The target is an AraC family transcriptional regulator from Cupriavidus.

Target sequence: MTEPPARAILYIHTVSGYCPMPLYQSDSILLEAYYFGDDSESLRLPCGSVCVGAGAILVDGIEPRQLQALRWTPDFLSFDAQGTRHRYPVSRPALVGPGQARFALL

Starting nanobody, numbered sequentially along the chain: EVQLVESGGGLVQPGGSLTLSCAASGSTFRILIMAWYRQAPGKKRELVAGIRLYGRTEYADSVKGRFTISRDNAKNSVYLQMNSLRAEDTAVYYCAVKLEDNPTSYHWGQGTLVTVSS

Folding the sequences together gives this model.
């Protein structure tokens, strides 16, 4: 893929209102934290879609128990979509609907 | 290539205070982690304090309550306020940063000597 797919404006109704876009189809997200020593943490969570809004990322298709089992605060959320790795600095997630998680963009 | 410029080391009496500073320049990537490590003669380098891009901190147990790390993201600078200094704090202190593009590896400063002695 020589260029990111054309941007499409898809609005997802959320607890916080519309997500103006973009909406991505992705099989999973990767959460990562990097620590002060040589260690790091990562957790890959299956999902169905990722919406990148102005101040937050909304992820649908998340099994809540997997997210609730997270014992560390992520630094980054990544996902592969349309042949490209997307990576965003994020803060602590919240469950905001059935299978839906919200990550504040940093 | 990122460059780290450390300052603030020196000789201080027990119970005294020092502030270490480190300015990072030349990086096109965000600095994910800024940290201070120290190394005393004959000992391994150890983490003293670290601070993430968005403010979360960690401290070695031996310095909690006495040392405070802070960062100024606009200046790409990290500071270590060292209070109630003890002889065992004597070491070379190193500024270290992890850049977003290679977040598992530190870039290291040259080190600044802190000596706590009567």
């Amino acid at each position: 893929m020589t260029e990111p797919p054309a941007r499409a404006i898809l609005y997802i109704h959320t607890v916080s209102g519309y997500c103006p876009m973009p909406l991505y189809q992705s099989d999973s997200i990767l959460l990562e934290a990097y620590y002060f020593g040589d260690d790091s943490e990562s957790l890959r969570l299956p999902c169905g879609s990722v919406c990148v809004g102005a101040g937050a990322i909304l992820v649908d298709g998340i099994e809540p128990r997997q997210l609730q089992a997270l014992r560390w605060t992520p630094d980054f959320l990544s996902f592969d979509a349309q042949g490209t790795r997307h990576r965003y600095p994020v803060s602590r997630p919240a469950l905001v609907g059935p299978g839906q998680a919200r990550f504040a963009l940093l | 290539e990122v460059q780290l410029v450390e300052s603030g080391g020196g000789l201080v009496q027990p119970g005294g205070s020092l502030t270490l500073s480190c300015a990072a320049s030349g990086s096109t990537f965000r600095i994910l982690i800024m940290a201070w490590y120290r190394q005393a003669p004959g000992k391994k380098r150890e983490l003293v304090a670290g601070i993430r891009l968005y403010g979360r901190t960690e401290y070695a147990d031996s310095v909690k309550g006495r040392f405070t790390i802070s960062r100024d993201n606009a200046k790409n600078s990290v500071y270590l306020q060292m209070n109630s200094l003890r002889a065992e704090d004597t070491a070379v202190y190193y500024c270290a940063v992890k850049l977003e593009d290679n977040p598992t590896s530190y870039h290291w400063g040259q080190g600044t000597l802190v000596t706590v002695s009567s």

All structures and binding outcomes here were computed rather than measured.

## Mutant 1: I33L

With I33L in CDR1, the nanobody was predicted to bind about as well as before. Leucine lay against target Y35 and F36 just as isoleucine had, although binder R52 stopped packing on that pair. The starting design was retained.

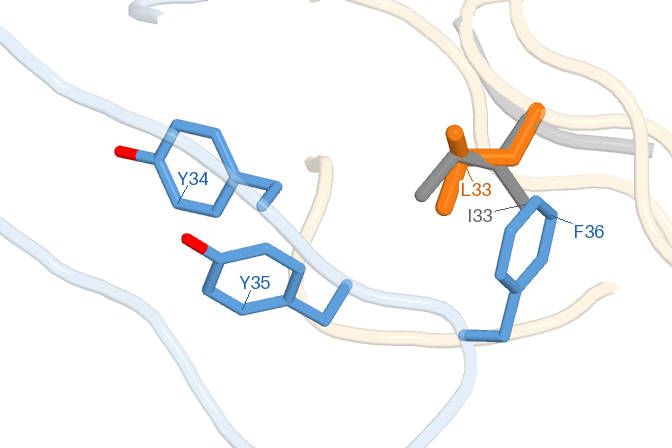
I33L beside target Y34, Y35 and F36, with the old side chain gray, the new one orange and target residues blue. The close-ups each come from a single predicted structure, whose polar contacts are dashed; the discussion ignores those that don't recur across predictions.

## Mutant 2: Y106W

Predicted affinity went down with Y106W in CDR3. The tyrosine had rested against target F36 and hydrogen-bonded to its backbone. Tryptophan is larger and lacks the hydroxyl, so it may not manage both jobs, but the mutant could not be placed reliably enough to tell.

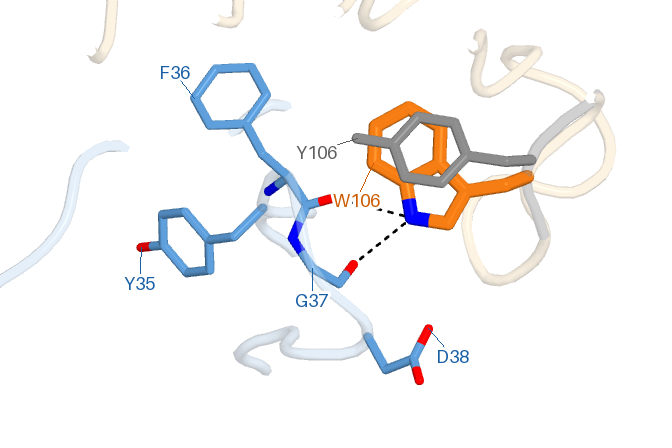
Y106W with target Y35, F36, G37 and D38.

## Mutant 3: R52G and Y54W

Modelled binding held steady when R52G and Y54W were combined in CDR2. Binder R52 had formed a salt bridge with target D75, hydrogen-bonded to the Y34 backbone and packed against Y35 and F36, while binder Y54 had touched target L106. Glycine cannot replace those side-chain contacts, and with the new arrangement uncertain, the lack of a penalty went unexplained. Neither substitution was kept.

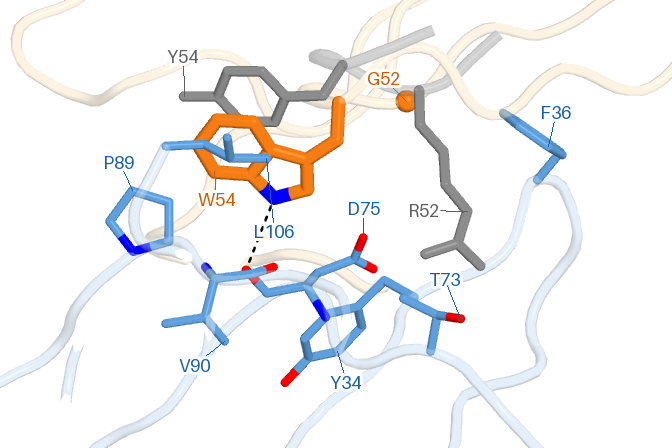
R52G and Y54W with target residues including Y34, F36, D75 and L106.

## Mutant 4: I33W

The I33W substitution was computed to destabilize binding. No dependable structure emerged, but the bulky indole may have been too much for the space isoleucine occupied against target Y35 and F36.

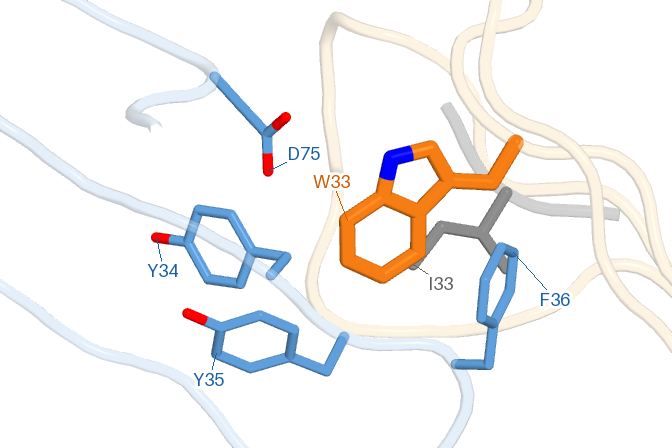
I33W near target Y34, Y35, F36 and D75.

## Mutant 5: R52K

The R52K mutant was predicted to bind better and became the best design so far. Lysine kept the salt bridge to target D75, the hydrogen bond to the Y34 backbone and the contact with F36, while trading packing on Y35 for packing on D75. Its compact charged tip may suit this spot better than arginine's broad one. The gain came even though binder R30 lost touch with target P89, and binder L32 with target D75.

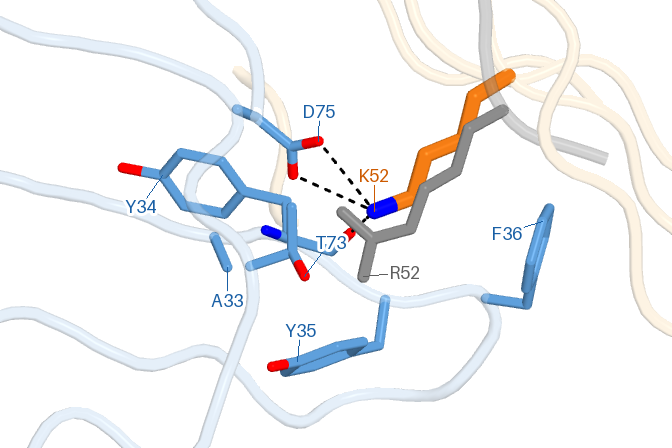
R52K among target Y34, Y35, F36, T73 and D75.

## Mutant 6: G50V

Expected affinity fell sharply when G50V was added in CDR2. Glycine had only grazed target F36, a ring already surrounded by binder side chains. The mutant's placement was uncertain, but a branched side chain probably took up room that the ring needed.

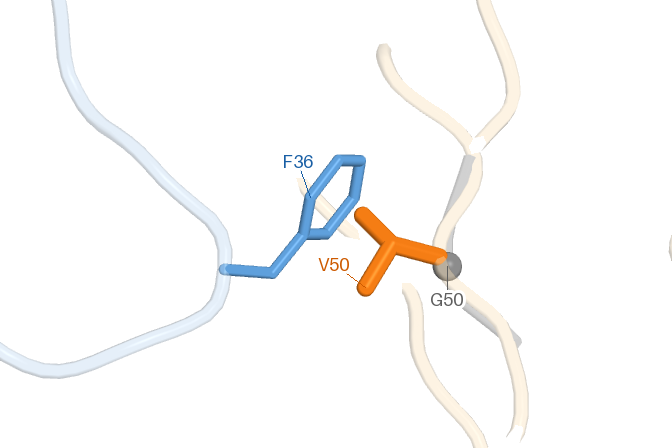
G50V laid onto the earlier design's pose, with target F36.

## Mutant 7: I33F

Predicted binding was essentially unchanged by I33F. Phenylalanine kept the contacts with target Y35 and F36 and also reached Y34, which binder L32 then stopped touching. The two changes may have offset each other, and isoleucine stayed.

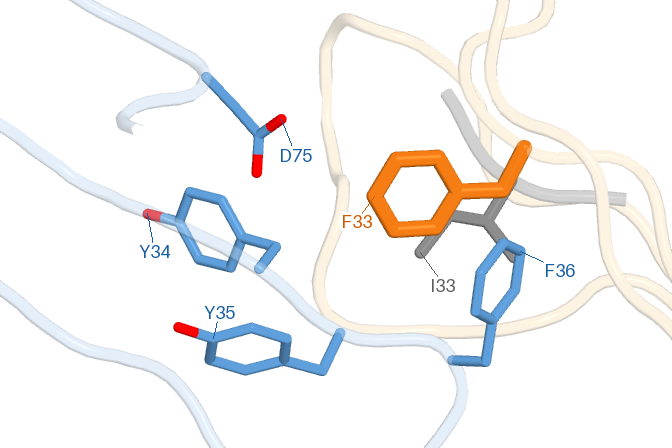
I33F with target Y34, Y35, F36 and D75.

## Mutant 8: R56Q

R56Q in CDR2 was neutral for computed binding. In the best design so far, the arginine merely leaned on target T73, having lost its original hydrogen bonds and salt bridge, so there was probably little to give up. Glutamine just brushed target F36, and binder L32 replaced K52 in packing against target D75. Arginine was retained.

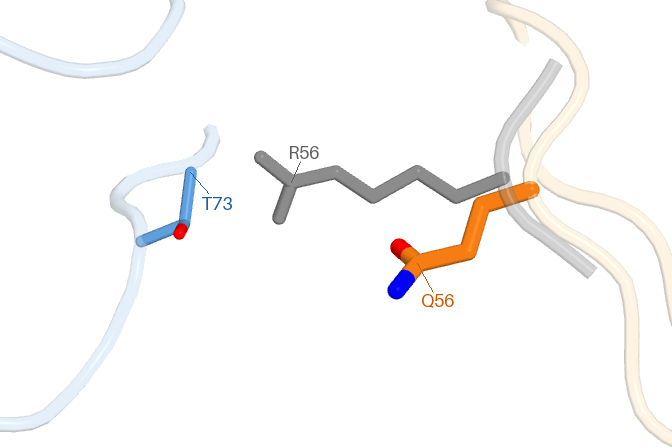
R56Q beside target T73.

## Mutant 9: E100V

With E100V in CDR3, the nanobody was predicted to bind better, and the substitution was carried forward with R52K. Glutamate had lain against target F76 without a salt bridge, whereas valine contacted both F76 and P89. A hydrophobic side chain plausibly suits that nonpolar patch better than a carboxylate.

Other shifts may have contributed. Binder R30 gained a hydrogen bond to the backbone of target L106, and binder L32 and P103 picked up target D75 and F76, respectively. Meanwhile, binder K52 stopped packing on target D75, and binder Y54 left target P89.

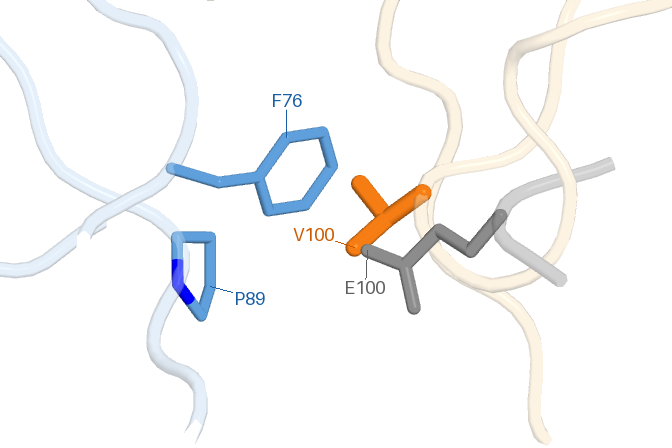
E100V with target F76 and P89.

## Mutant 10: I33K and R56V

Predicted affinity dropped steeply for I33K with R56V. The new lysine lost isoleucine's contact with target Y35, but formed a salt bridge to D75 and a hydrogen bond to the Y34 backbone. Binder K52 gave up that same hydrogen bond and its contact with target F36, bonding to the T73 backbone instead. This suggests two lysines competing for one site. At binder position 56, a marginal contact gave way to no consistent one, though neither substitution was tested alone.

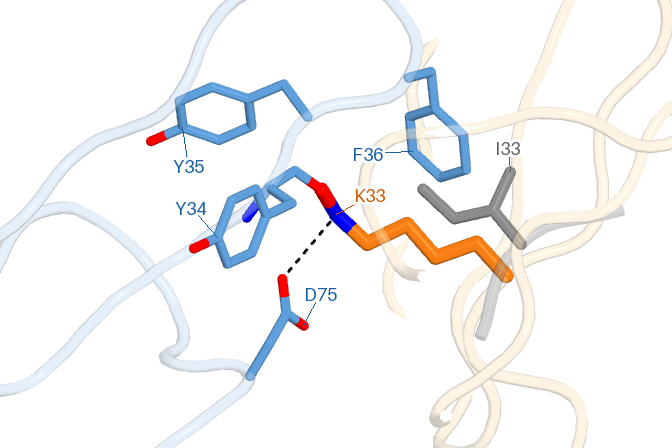
I33K among target Y34, Y35, F36 and D75.

## Mutant 11: I51Y

Modelled binding stayed level with I51Y in CDR2, which was not kept. Both residues only skimmed target F36, so this position probably contributes little directly. Binder K52 lost its packing on that ring at no evident cost.

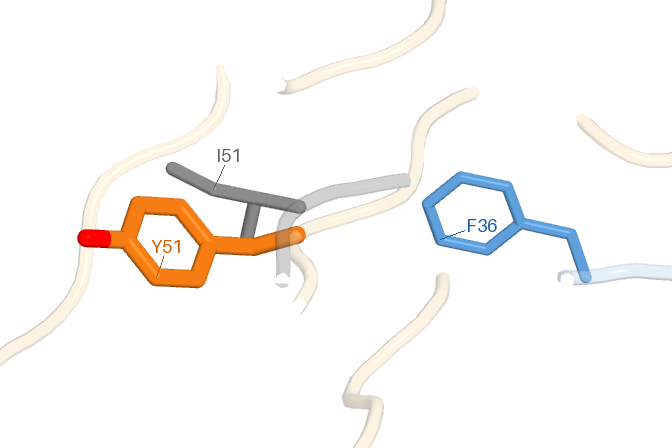
I51Y near target F36.

## Mutant 12: Y54D and E58Y

Together, Y54D and E58Y in CDR2 were computed to stabilize binding greatly, and both joined the best design so far. Aspartate preserved the old tyrosine's contacts with target S91 and L106 and added a hydrogen bond to S91. At binder position 58, an aromatic ring replaced a carboxylate against target F36, plausibly a better match for a phenyl group. Binder R56 also regained its contact with target T73 and salt bridge to D75, and binder K52 packed on D75 again. The credit cannot be divided between the two substitutions.

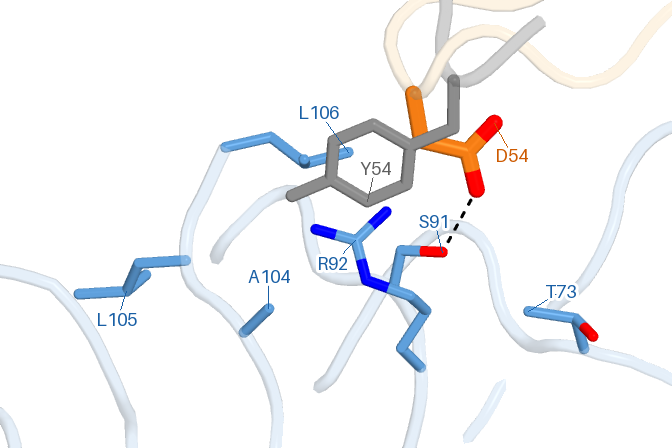
Y54D with target residues including T73, S91, R92 and L106.

## Mutant 13: D54V and P103L

The mutant carrying D54V and P103L was predicted to bind far worse. Valine still touched target S91 and L106 but lost the hydrogen bond to S91. In CDR3, leucine kept proline's contacts with target Y34 and F76, though it may have left the loop less rigid. Packing was also lost between binder L32 and target F76, and between binder K52 and target D75. Either substitution, or both, could be responsible.

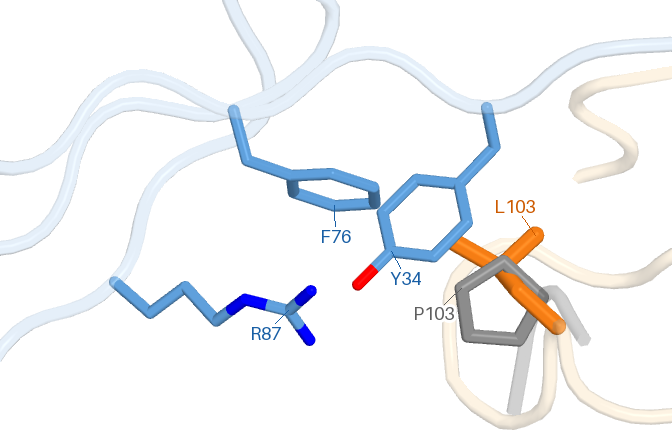
P103L beside target Y34, F76 and R87.

## Mutant 14: Y58V and K98F

Expected affinity was much lower with Y58V and K98F. In CDR3, K98 had hydrogen-bonded to the backbone of target Y35 and G37, which a phenyl ring cannot do, and its replacement settled against Y34. Valine at binder position 58 still met target F36, but with a smaller side chain. Binder Y106 stopped packing on that ring, and binder D54 on target L106. New contacts from binder I33, V100 and Y106 evidently did not compensate, and the effects of the two substitutions were not separated.

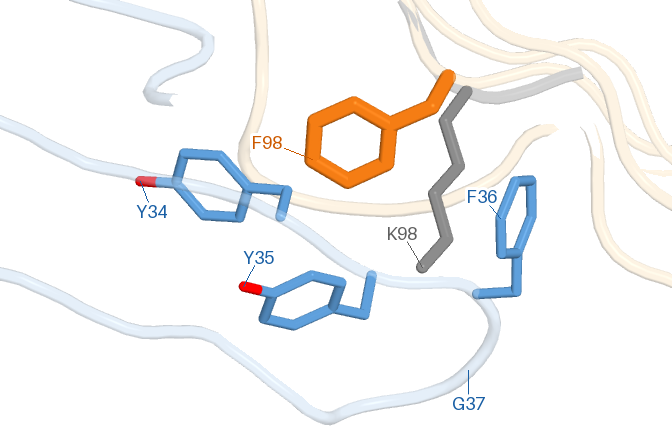
K98F with target Y34, Y35, F36 and G37.

## Mutant 15: R56K

Predicted binding hardly moved with R56K, so arginine stayed. Despite keeping the charge, lysine lost the salt bridge to target D75 and the contact with T73, and only grazed F36. Target D75 also lost packing from binder K52 and came near the like charge of binder D54, while binder L32 gained target Y34. These mostly unfavorable shifts do not explain the even result.

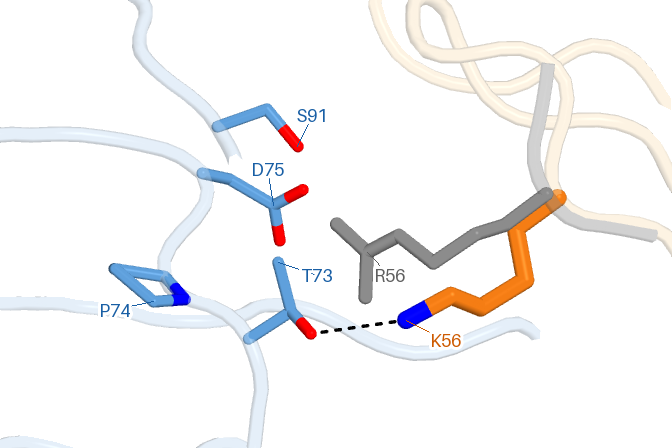
R56K near target T73, P74, D75 and S91.

## Mutant 16: S105Y

S105Y in CDR3 was neutral for modelled binding and was left out. Neither side chain made lasting contact with the target, so the added ring presumably had nothing to engage.

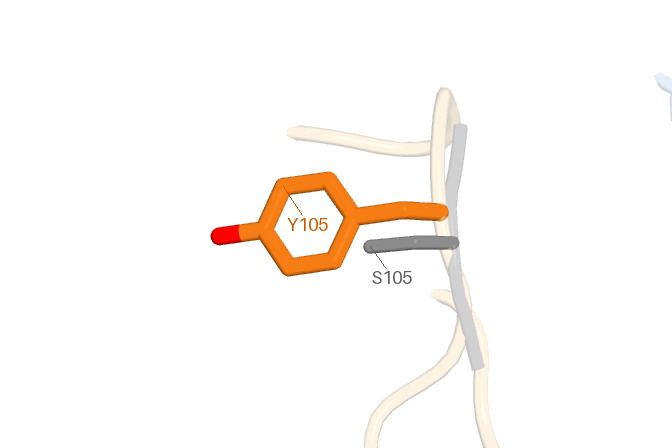
S105Y, with no target residue close enough to be drawn.

## Mutant 17: R56F

The R56F mutant was predicted to bind much like the best design so far and did not replace it. Phenylalanine exchanged arginine's contact with target T73 and salt bridge to D75 for packing against F36. Binder L32 again gained target Y34, and binder K52 lost its packing on target D75. Alongside R56Q and R56K, this suggests that arginine's contacts were dispensable.

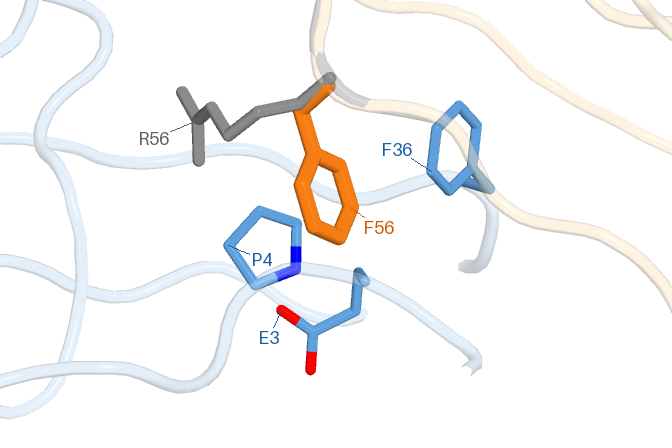
R56F with target E3, P4 and F36, the old binder laid onto the new pose.

## Mutant 18: G50I

Computed affinity fell a long way with G50I. Isoleucine made fuller contact with target F36 than glycine had, but binder I33 and K52 lost their hold on the ring, and binder Y106 lost its hydrogen bond to the F36 backbone. Binder L32 and I33 now touched target Y34. As with valine, filling this space seems to have disturbed the fit around F36.

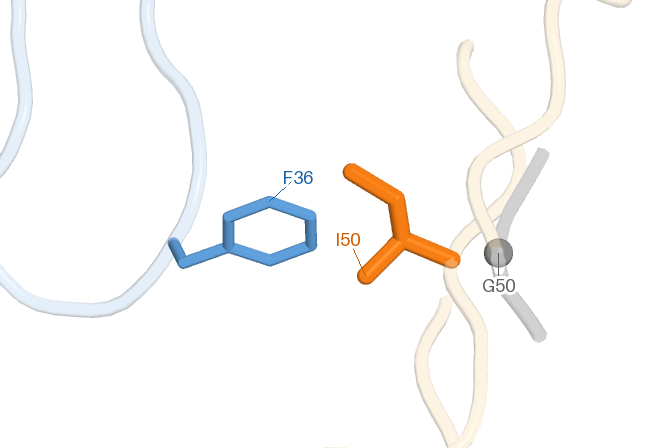
G50I beside target F36.

## Mutant 19: L53V

Predicted binding worsened with L53V in CDR2. Leucine had packed against target L106, which the shorter valine scarcely reached, so this hydrophobic contact probably depends on side-chain length.

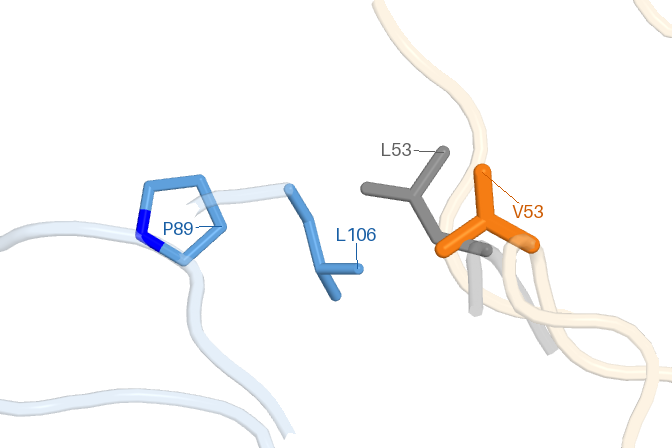
L53V with target P89 and L106.

## The best design and what the target wants

The best design overall was mutant 12, carrying R52K, Y54D, E58Y and E100V. It was predicted to bind far better than the start, with moderate confidence in the modelled interface.

Final sequence: EVQLVESGGGLVQPGGSLTLSCAASGSTFRILIMAWYRQAPGKKRELVAGIKLDGRTYYADSVKGRFTISRDNAKNSVYLQMNSLRAEDTAVYYCAVKLVDNPTSYHWGQGTLVTVSS

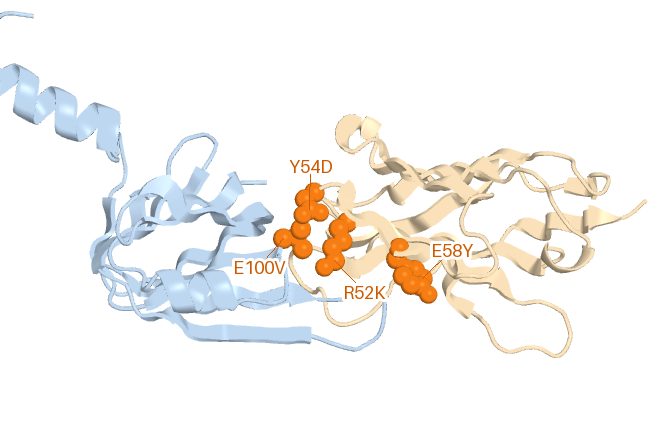
The final complex, with the target pale blue, the binder pale orange and the substituted side chains as orange spheres.

The predictions favor a binder that surrounds target F36 without crowding it. Binder I33, L47, K52, Y58 and Y106 supplied the packing, with glycine at position 50 apparently leaving room. Around that core, they favor lysine at binder position 52 for target D75 and the Y34 backbone, and keeping binder K98 and Y106 to hydrogen-bond with the target backbone from Y35 to G37. Hydrophobic binder residues suited the nonpolar patches, with V100 against target F76 and L53 against target L106. Binder D54, which hydrogen-bonded to target S91, and the aromatic Y58 were favored as a pair. The evidence for keeping K98 and P103 likewise came only from double mutants.

On the binder, the predictions argue against valine or isoleucine at position 50, tryptophan at 33 or 106, a shorter side chain at 53 and probably a lysine at 33 competing with K52. Positions 51, 56 and 105 tolerated the single substitutions tried, but offered no predicted gain.